# Walking Through Edits to a Minibinder for a Sel1 Repeat Family Protein

The target is a Sel1 repeat family protein from Thauera, possibly a single domain of it.

Target sequence: MTSAMEKSLANCPKVDMKAPNPEAEALYQRGLGEPMGSEEGEVAFIEAAKLGYWRAASNLVTIALQYEDIESAYLITAWLIKHKRPSAYSKLAMILRDIISNDVDGPVNTKDLGNKLQLKSAMAGDPNSMLEVGKKIQSSGHPKLGSKMIECARILRPDLI

Starting binder, the first parent: RRRRILPSDDDDEEEARRASRLFSIAANAASAALRNPDARPALLAVLRSVLREAERTLSSRGVFAFKVFASTLRELVFA

This is the structural model for those sequences.
Amino acid sequence: MTSAMEKSLANCPKVDMKAPNPEAEALYQRGLGEPMGSEEGEVAFIEAAKLGYWRAASNLVTIALQYEDIESAYLITAWLIKHKRPSAYSKLAMILRDIISNDVDGPVNTKDLGNKLQLKSAMAGDPNSMLEVGKKIQSSGHPKLGSKMIECARILRPDLI
Amino acid sequence: RRRRILPSDDDDEEEARRASRLFSIAANAASAALRNPDARPALLAVLRSVLREAERTLSSRGVFAFKVFASTLRELVFA
């Protein structure tokens, strides 16, 4: 059980956190500099995503769900999955949570499915997912394993709490 | 709905609701198959049925997204 995860984490996942080019990075940073959900920030993330920057595309899924723009959330998430981007599965988990909250007859107990998707993103090297999952592992009686996952997340994103 | 991130037309809101319901059906089946291995053949039948309906009622980009999600759910259950 946990020993397979220990072996997988012995060498932290390698993920290219860099933008595909300097223009995509500048656009991504412009998006981060704007207030959450602002039109200016959204446009900057869209342009960065068009250049292939998966981190910008990931932010757009969250923004789309805040707008109740489910179709955009689906399309961008499908693109992330198709290109095997680390955050793809956590974004699908986020879409699942949104569907449940808006549908009275929605999925009966999809918590296990969402948890498996989040773990899949953590094991693929999504730093936010690794932090979230690592903290849960830490508090569930596996402190060294949880700490290792958190360590790997911070190698990719040194500014993570 | 105040704005859309990706370009869309006036009937895309109704399509988004159809896509969301089809995905919900697939996700329910996937959750059941995770809990009970005997439900795994049912998941495959549900995915085929929902994909057929998606192809009849969604835009080509909606069908693309659904195919990607269905493949992901299948992999997650059968891994």
């Amino acid at each position: 059980m946990t020993s397979a995860m220990e072996k997988s984490l012995a060498n932290c996942p390698k993920v290219d956190m860099k933008a595909p080019n300097p223009e995509a990075e500048a656009l991504y940073q412009r998006g981060l500099g704007e207030p959450m959900g602002s039109e200016e920030g959204e446009v900057a993330f869209i342009e960065a995503a068009k250049l292939g920057y998966w981190r910008a595309a990931s932010n757009l899924v969250t923004i789309a769900l805040q707008y109740e723009d489910i179709e955009s959330a689906y399309l961008i998430t499908a693109w992330l999955i198709k290109h095997k981007r680390p955050s793809a599965y956590s974004k699908l988990a986020m879409i699942l949570r949104d569907i449940i909250s808006n549908d009275v007859d929605g999925p009966v107990n999809t918590k296990d499915l969402g948890n498996k998707l989040q773990l899949k993103s953590a094991m693929a090297g999504d730093p936010n997912s690794m932090l979230e999952v690592g903290k849960k592992i830490q508090s569930s009686g596996h402190p060294k394993l949880g700490s290792k996952m958190i360590e790997c997340a911070r190698i990719l994103r040194p500014d993570l709490i | 709905r105040r704005r859309r991130i990706l370009p869309s037309d006036d009937d895309d809101e109704e399509e988004a609701r159809r896509a969301s319901r089809l995905f919900s059906i697939a996700a329910n089946a996937a959750s059941a198959a995770l809990r009970n291995p005997d439900a795994r053949p049912a998941l495959l039948a549900v995915l085929r049925s929902v994909l057929r309906e998606a192809e009849r009622t969604l835009s080509s980009r909606g069908v693309f997204a659904f195919k990607v999600f269905a493949s992901t759910l299948r992999e997650l259950v059968f891994a």

Every structure and every binding outcome described here comes from a prediction model, not from a laboratory measurement.

## Candidate 1: S20F

The edit replaces Ser20, on the binder's helix 1, with phenylalanine. In the parent, Ser20 hydrogen-bonds to the target's Tyr74.

Introduced into the parent, S20F is predicted to produce a loss in binding to the target, so the parent stays. Phe20 now lies against target residues Ile70, Tyr74 and Ile99, but the hydrogen bond is gone. Probably the added nonpolar contact does not make up for a large ring in a small polar residue's place.

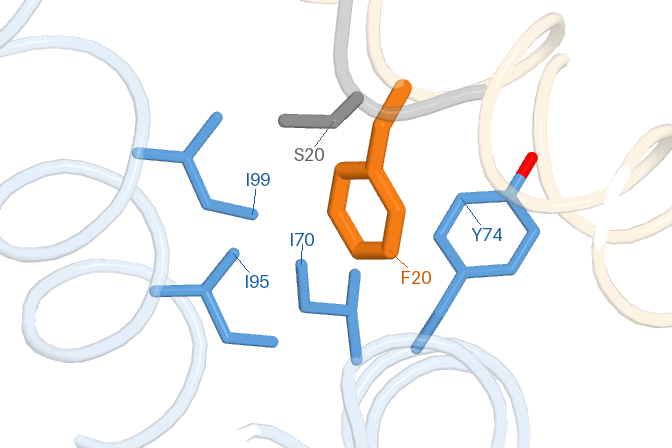
S20F in close-up, with the old side chain gray, the new one orange and target residues Ile70, Tyr74, Ile95 and Ile99 blue. Dashes in these pictures mark polar contacts in a single prediction; some don't hold up in repeat predictions, and the text doesn't count them.

## Candidate 2: L6A

Leu6 sits in the binder's N-terminal loop. Its backbone hydrogen-bonds to the target's Ser72, and its side chain rests on Ser72 and Leu75. The edit trims that side chain to alanine.

Carrying L6A, the complex with the target is predicted to be about as stable as the parent's, and the parent is kept. Ala6 holds the backbone hydrogen bond but loses the side-chain contacts. Nearby, Arg3 also gives up its hydrogen bonds to Gly37 and Tyr67. The leucine side chain seems to contribute little here.

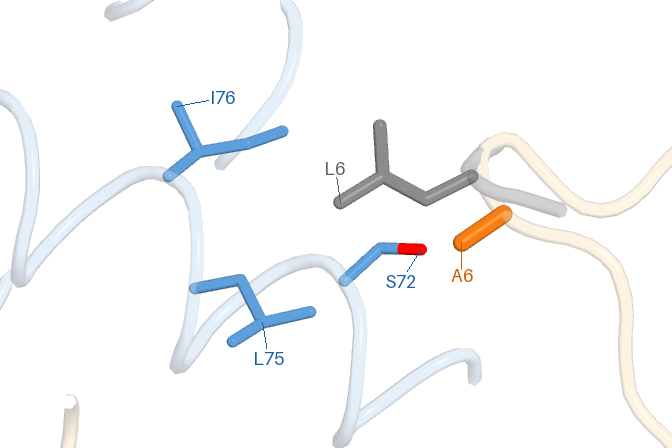
L6A in close-up, with target residues Ser72, Leu75 and Ile76.

## Candidate 3: S31E

Ser31 is on helix 1 and touches only Thr110, in a target loop. The edit puts a longer, negatively charged glutamate there.

S31E renders the binder more potent at binding the target, by prediction, and becomes part of the new parent. Glu31 reaches Asn109, Thr110 and Asp112, and its side chain hydrogen-bonds to the backbone of Asp112 and Leu113. It also sits near the like charge of Asp112, a probable cost. The binder's Arg35, meanwhile, gains a salt bridge with Asp112. The longer polar side chain likely pays off through these added contacts.

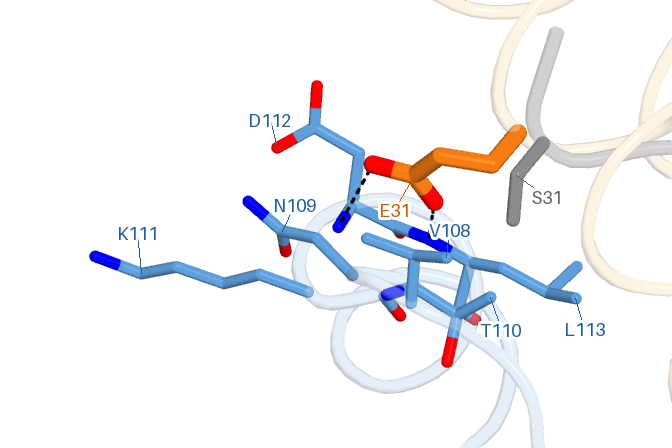
S31E in close-up, with target residues Val108, Asn109, Thr110, Lys111, Asp112 and Leu113.

## Candidate 4: L6E

This edit returns to loop residue Leu6, still bonded through its backbone to Ser72 and resting on Ser72 and Leu75. Glutamate swaps a nonpolar side chain for a charged one.

Carrying L6E, the binder is predicted to bind about like the parent, which remains in place. Glu6 has no lasting contact with the target, and neighbors Arg3, Arg4 and Ile5 each lose a contact too. The contacts alone would suggest a penalty, so they do not explain this result.

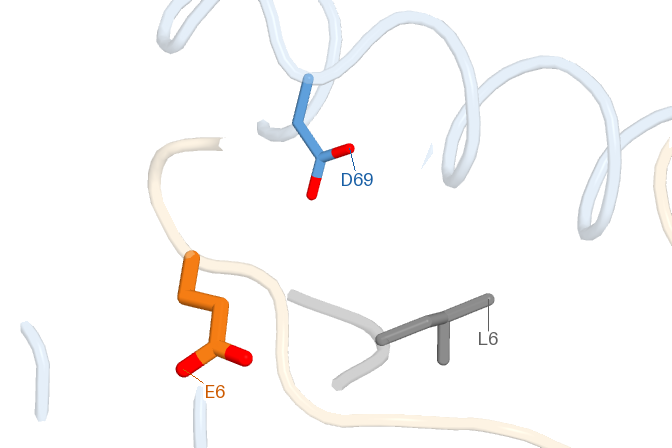
L6E in close-up, with the old binder laid onto the new pose and target residue Asp69 shown.

## Candidate 5: A30I

Ala30, on helix 1, is a small residue resting against the target's Leu113. The edit gives it a much bulkier isoleucine side chain, still nonpolar.

Introduced into the parent, A30I is predicted to produce a large loss in binding to the target, and it is not carried forward. Ile30 still meets Leu113, and the surrounding contacts hardly change, so the contact list does not account for the drop. Crowding by the larger side chain is a plausible reason, but only an inference.

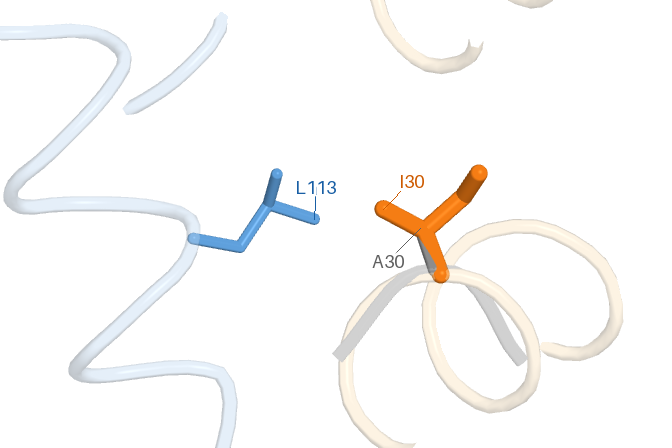
A30I in close-up, with target residue Leu113.

## Candidate 6: L6Y

Leu6 is edited again, this time to tyrosine, which is large and aromatic. The parent's leucine still has its backbone hydrogen bond to Ser72 and its contacts with Ser72 and Leu75.

Carrying L6Y, the complex with the target is predicted to be far less stable than the parent's, and the parent stands. Tyr6 touches Ser72 but loses both the backbone hydrogen bond and Leu75, while Ile5 lets go of Leu60 and Ile63. Since L6E also lost the hydrogen bond without a clear penalty, the tyrosine's bulk is the likelier problem.

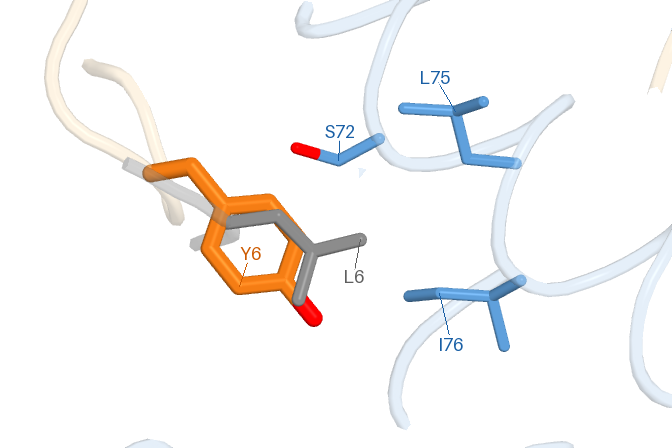
L6Y in close-up, with target residues Ser72, Leu75 and Ile76.

## Candidate 7: S24R

Ser24 lies on helix 1, where it contacts Gly106 and Pro107 in a target loop. The edit introduces arginine, long and positively charged.

S24R renders the binder more potent at binding the target, by prediction, and joins S31E in the new parent. Arg24 contacts Ile100, Asp103, Asp105 and Val108, and its side chain hydrogen-bonds to the backbone of Gly106. A positive charge probably suits a loop carrying two aspartates, and the extra length brings more of the target within reach.

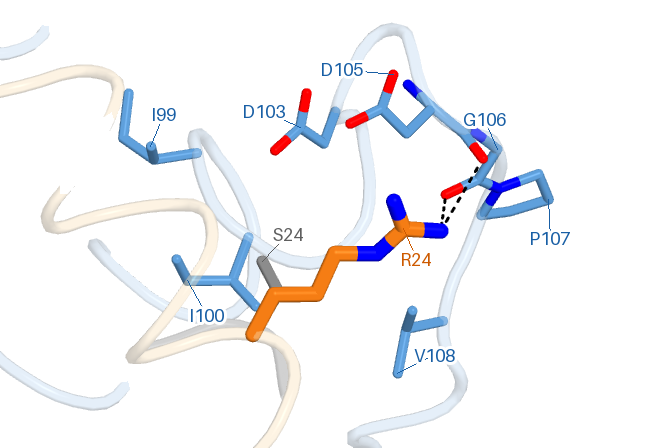
S24R in close-up, with target residues Ile99, Ile100, Asp103, Asp105, Gly106, Pro107 and Val108.

## Candidate 8: L34R

Leu34, further along helix 1, nestles against the target's Asp112, Leu113 and Lys116. The edit exchanges this nonpolar residue for arginine.

Carrying L34R, the binder is predicted to bind far worse than the parent, which is retained. The binder's pose shifts, and Arg34 does little more than graze Asn109. Ile5 also loses its contacts with Ile46 and Ile63. A charged side chain probably cannot replace leucine's nonpolar contact with Leu113.

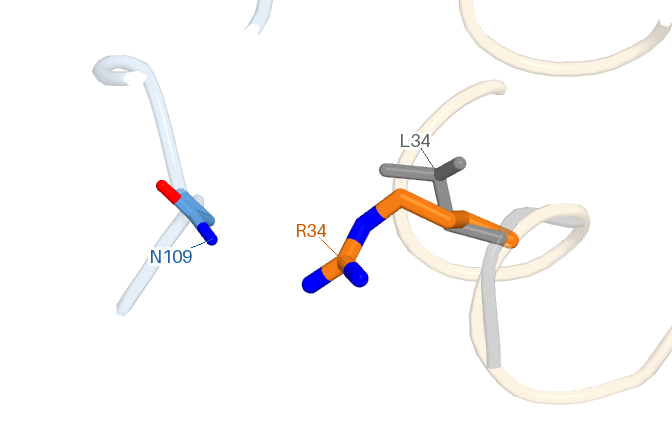
L34R in close-up, with the old binder laid onto the new pose and target residue Asn109 shown.

## Candidate 9: S20T

Ser20 on helix 1, hydrogen-bonded to Tyr74, is now edited to threonine, which keeps the hydroxyl and adds a methyl group.

Introduced into the parent, S20T is predicted to produce no clear net change in binding to the target, and the parent is unchanged. Thr20 preserves the hydrogen bond to Tyr74, though Arg4 loses its contact with Asp69 and its salt bridge with Glu71. Keeping a small, polar side chain likely explains why this edit is tolerated better than S20F.

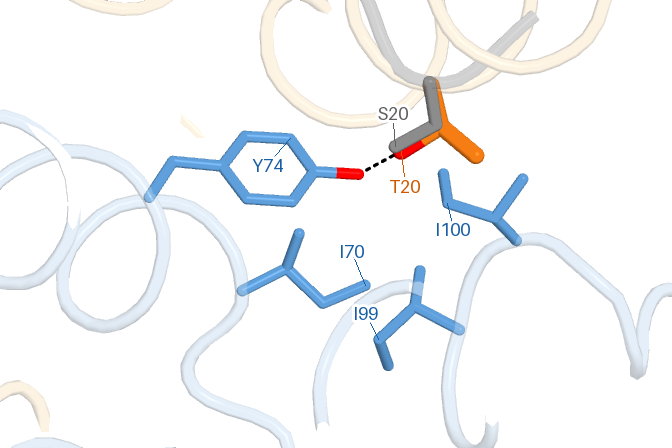
S20T in close-up, with target residues Ile70, Tyr74, Ile99 and Ile100.

## Candidate 10: A16V

Ala16, on helix 1, touches the target's Ile70 and Glu71. Valine is a modest enlargement with the same nonpolar character.

Carrying A16V, the complex with the target is predicted to be about as stable as the parent's, so nothing is carried forward. Val16 meets the same two residues. Elsewhere, Arg2 gains a contact with Glu68 and Glu75 loses its salt bridge with Lys120. The small increase in size appears to be accommodated without adding anything useful.

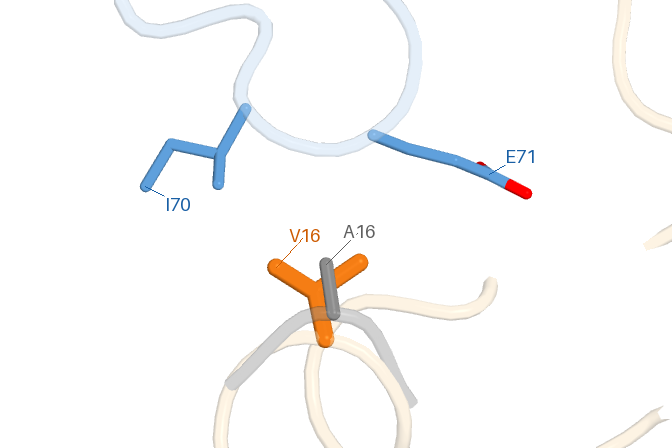
A16V in close-up, with target residues Ile70 and Glu71.

## Candidate 11: R1S

Arg1 begins the N-terminal loop and has no lasting contact with the target. The edit removes its positive charge by installing serine.

R1S renders the binder neither clearly more nor less potent at binding the target, by prediction, and the parent holds. Ser1 makes no lasting contact either. A few contacts change elsewhere, including the loss of the Glu75 salt bridge with Lys120. A residue that does not engage the target would be expected to matter little.

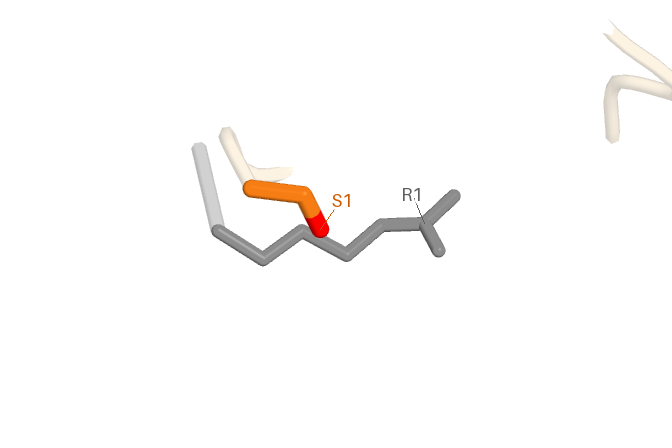
R1S in close-up, with no target residue near enough to be drawn.

## Candidate 12: R2G

Arg2, next in the loop, uses its side chain to hydrogen-bond to the backbone of the target's Glu68. Glycine has no side chain with which to do so.

Carrying R2G, the binder is predicted to bind about like the parent, which is kept. Gly2 has no lasting target contact, so the lost hydrogen bond was probably worth little.

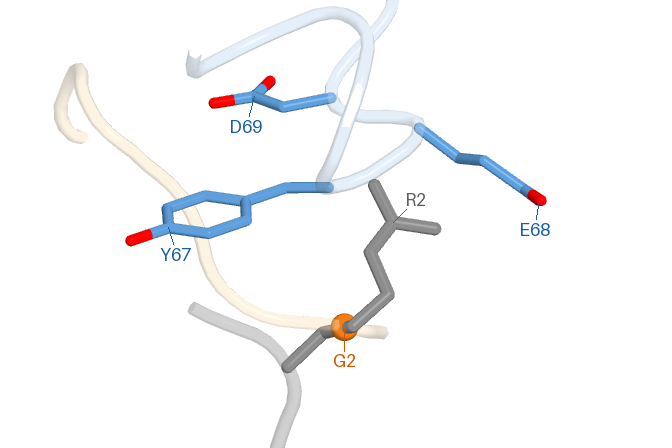
R2G in close-up, with target residues Tyr67, Glu68 and Asp69.

## Candidate 13: L6Y

The tyrosine edit at Leu6 is tried again, now in a parent that carries S31E and S24R. Leu6 has the same contacts as before: a backbone hydrogen bond to Ser72, and side-chain contact with Ser72 and Leu75.

Introduced into this parent, L6Y is again predicted to produce a large loss in binding to the target, and the parent remains. Tyr6 reaches Ser72 and Ile76 but loses the backbone hydrogen bond. Arg3 gains a salt bridge with Glu39, yet the prediction does not recover. Tyrosine's size again looks like the likely obstacle.

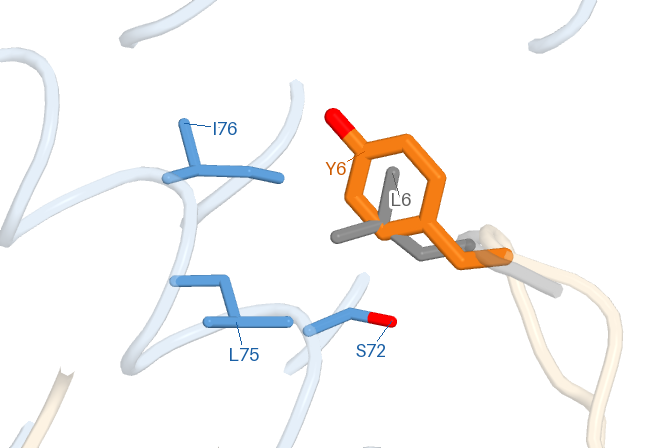
L6Y in the later parent, in close-up, with target residues Ser72, Leu75 and Ile76.

## Candidate 14: R3K

Arg3, in the loop, forms a salt bridge with Glu42, hydrogen-bonds to Tyr67 and to the backbone of Gly37, and rests on Tyr67. Lysine keeps the positive charge in a different side chain.

Carrying R3K, the complex with the target is predicted to be about as stable as the parent's, and the parent stays. Lys3 retains the salt bridge and the Tyr67 contact but loses both hydrogen bonds. The retained charge pairing may be what matters most.

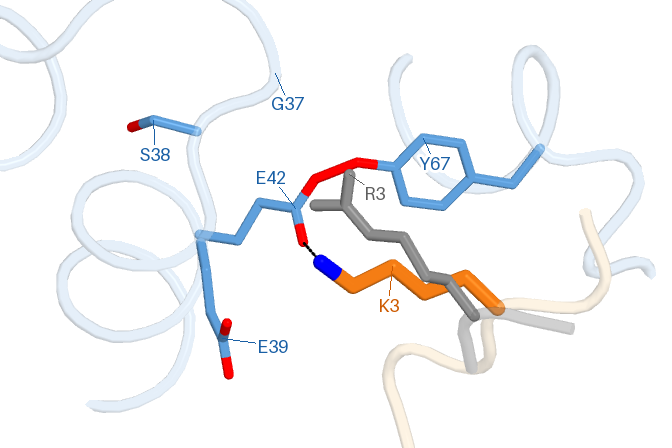
R3K in close-up, with target residues Gly37, Ser38, Glu39, Glu42 and Tyr67.

## Candidate 15: F23S

Phe23, on helix 1, sets its aromatic ring against the target's Leu92, Leu96 and Ile100. The edit substitutes small, polar serine.

F23S renders the binder less potent at binding the target, by prediction, so the parent is unchanged. Ser23 gains a hydrogen bond to Tyr74 but abandons all three nonpolar residues. That single polar contact probably cannot repay the lost nonpolar surface.

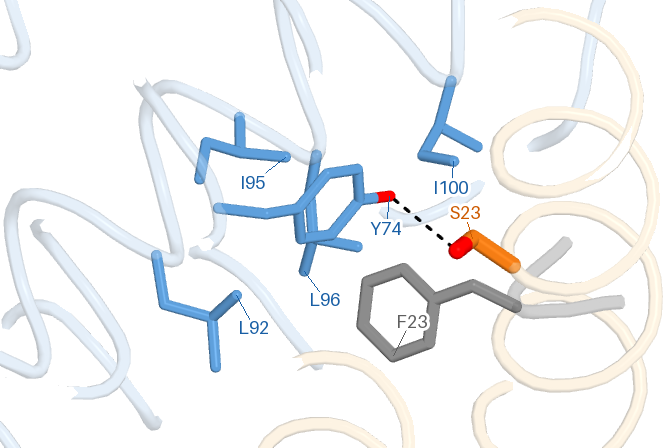
F23S in close-up, with target residues Tyr74, Leu92, Ile95, Leu96 and Ile100.

## Candidate 16: F69V

Phe69, on helix 3, touches Tyr74, Thr77, Ala78, Ile81 and Leu92 on the target. Valine is nonpolar too, but smaller and without a ring.

Carrying F69V, the binder is predicted to bind far worse than the parent, which is retained. The binder takes up a different pose, in which Val69 contacts only Val108. Valine is probably too small to fill phenylalanine's role.

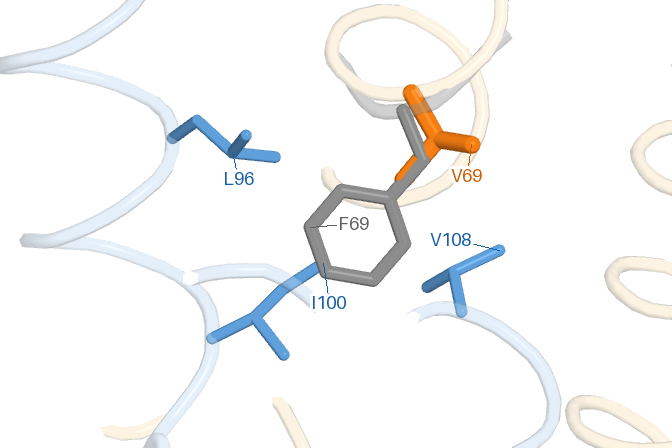
F69V in close-up, with the old binder laid onto the new pose and target residues Leu96, Ile100 and Val108 shown.

## Candidate 17: L34E

Leu34, in contact with Asp112, Leu113 and Lys116, is edited once more, this time to negatively charged glutamate.

Introduced into the parent, L34E is predicted to produce a large loss in binding to the target, and it is not adopted. Glu34 forms a salt bridge with Lys116 but leaves Asp112 and Leu113, and Ala30 and Glu31 also lose contact with Leu113. As with L34R, the likely reason is that charge is a poor substitute for a nonpolar side chain here.

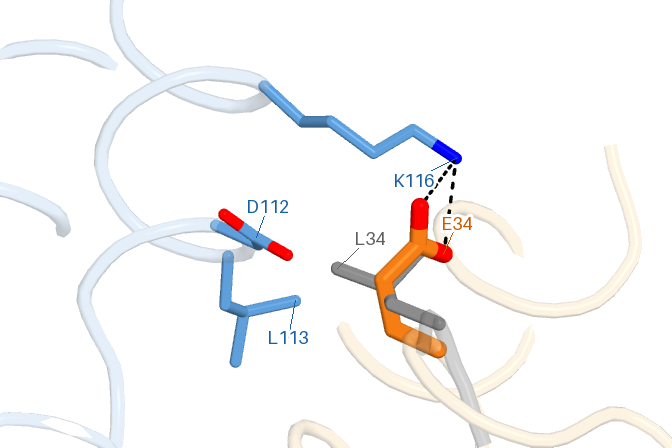
L34E in close-up, with target residues Asp112, Leu113 and Lys116.

## The overall best

The best design is the starting binder with two edits, S31E and S24R. It is predicted to bind better than the start.

Final sequence: RRRRILPSDDDDEEEARRASRLFRIAANAAEAALRNPDARPALLAVLRSVLREAERTLSSRGVFAFKVFASTLRELVFA

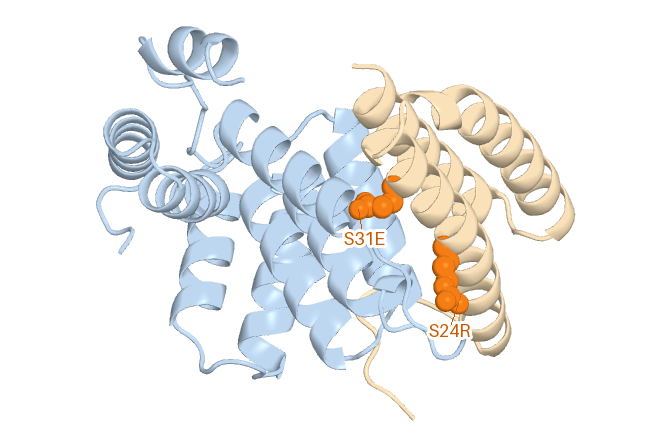
The whole final complex, with the target pale blue, the binder pale orange and the side chains that differ from the start shown as orange spheres.

## What this target wants from a binder

The predictions favor a nonpolar core flanked by well-placed polar contacts. Phe69 and Phe23 should stay large and aromatic to cover the patch around Leu92, though only one replacement was tried at each. Position 34 calls for a nonpolar side chain near Leu113, as both charges tried there are predicted to be very costly. Ile5 has many nonpolar contacts in the model, but no edit tests it.

At the target's loops, longer side chains that can hydrogen-bond to the backbone look useful: arginine at 24, near Asp103 and Asp105, and glutamate at 31, beside Asp112 and Leu113. Each was tested alone, so each earns its own predicted gain.

Bulk needs care. Position 20 favors a small hydroxyl residue over phenylalanine, position 30 favors alanine over isoleucine, and position 6 tolerates alanine or glutamate but not tyrosine. Position 16 accepts valine without benefit. In the N-terminal loop, positions 1 and 2 look permissive, while position 3 accepts either positively charged residue.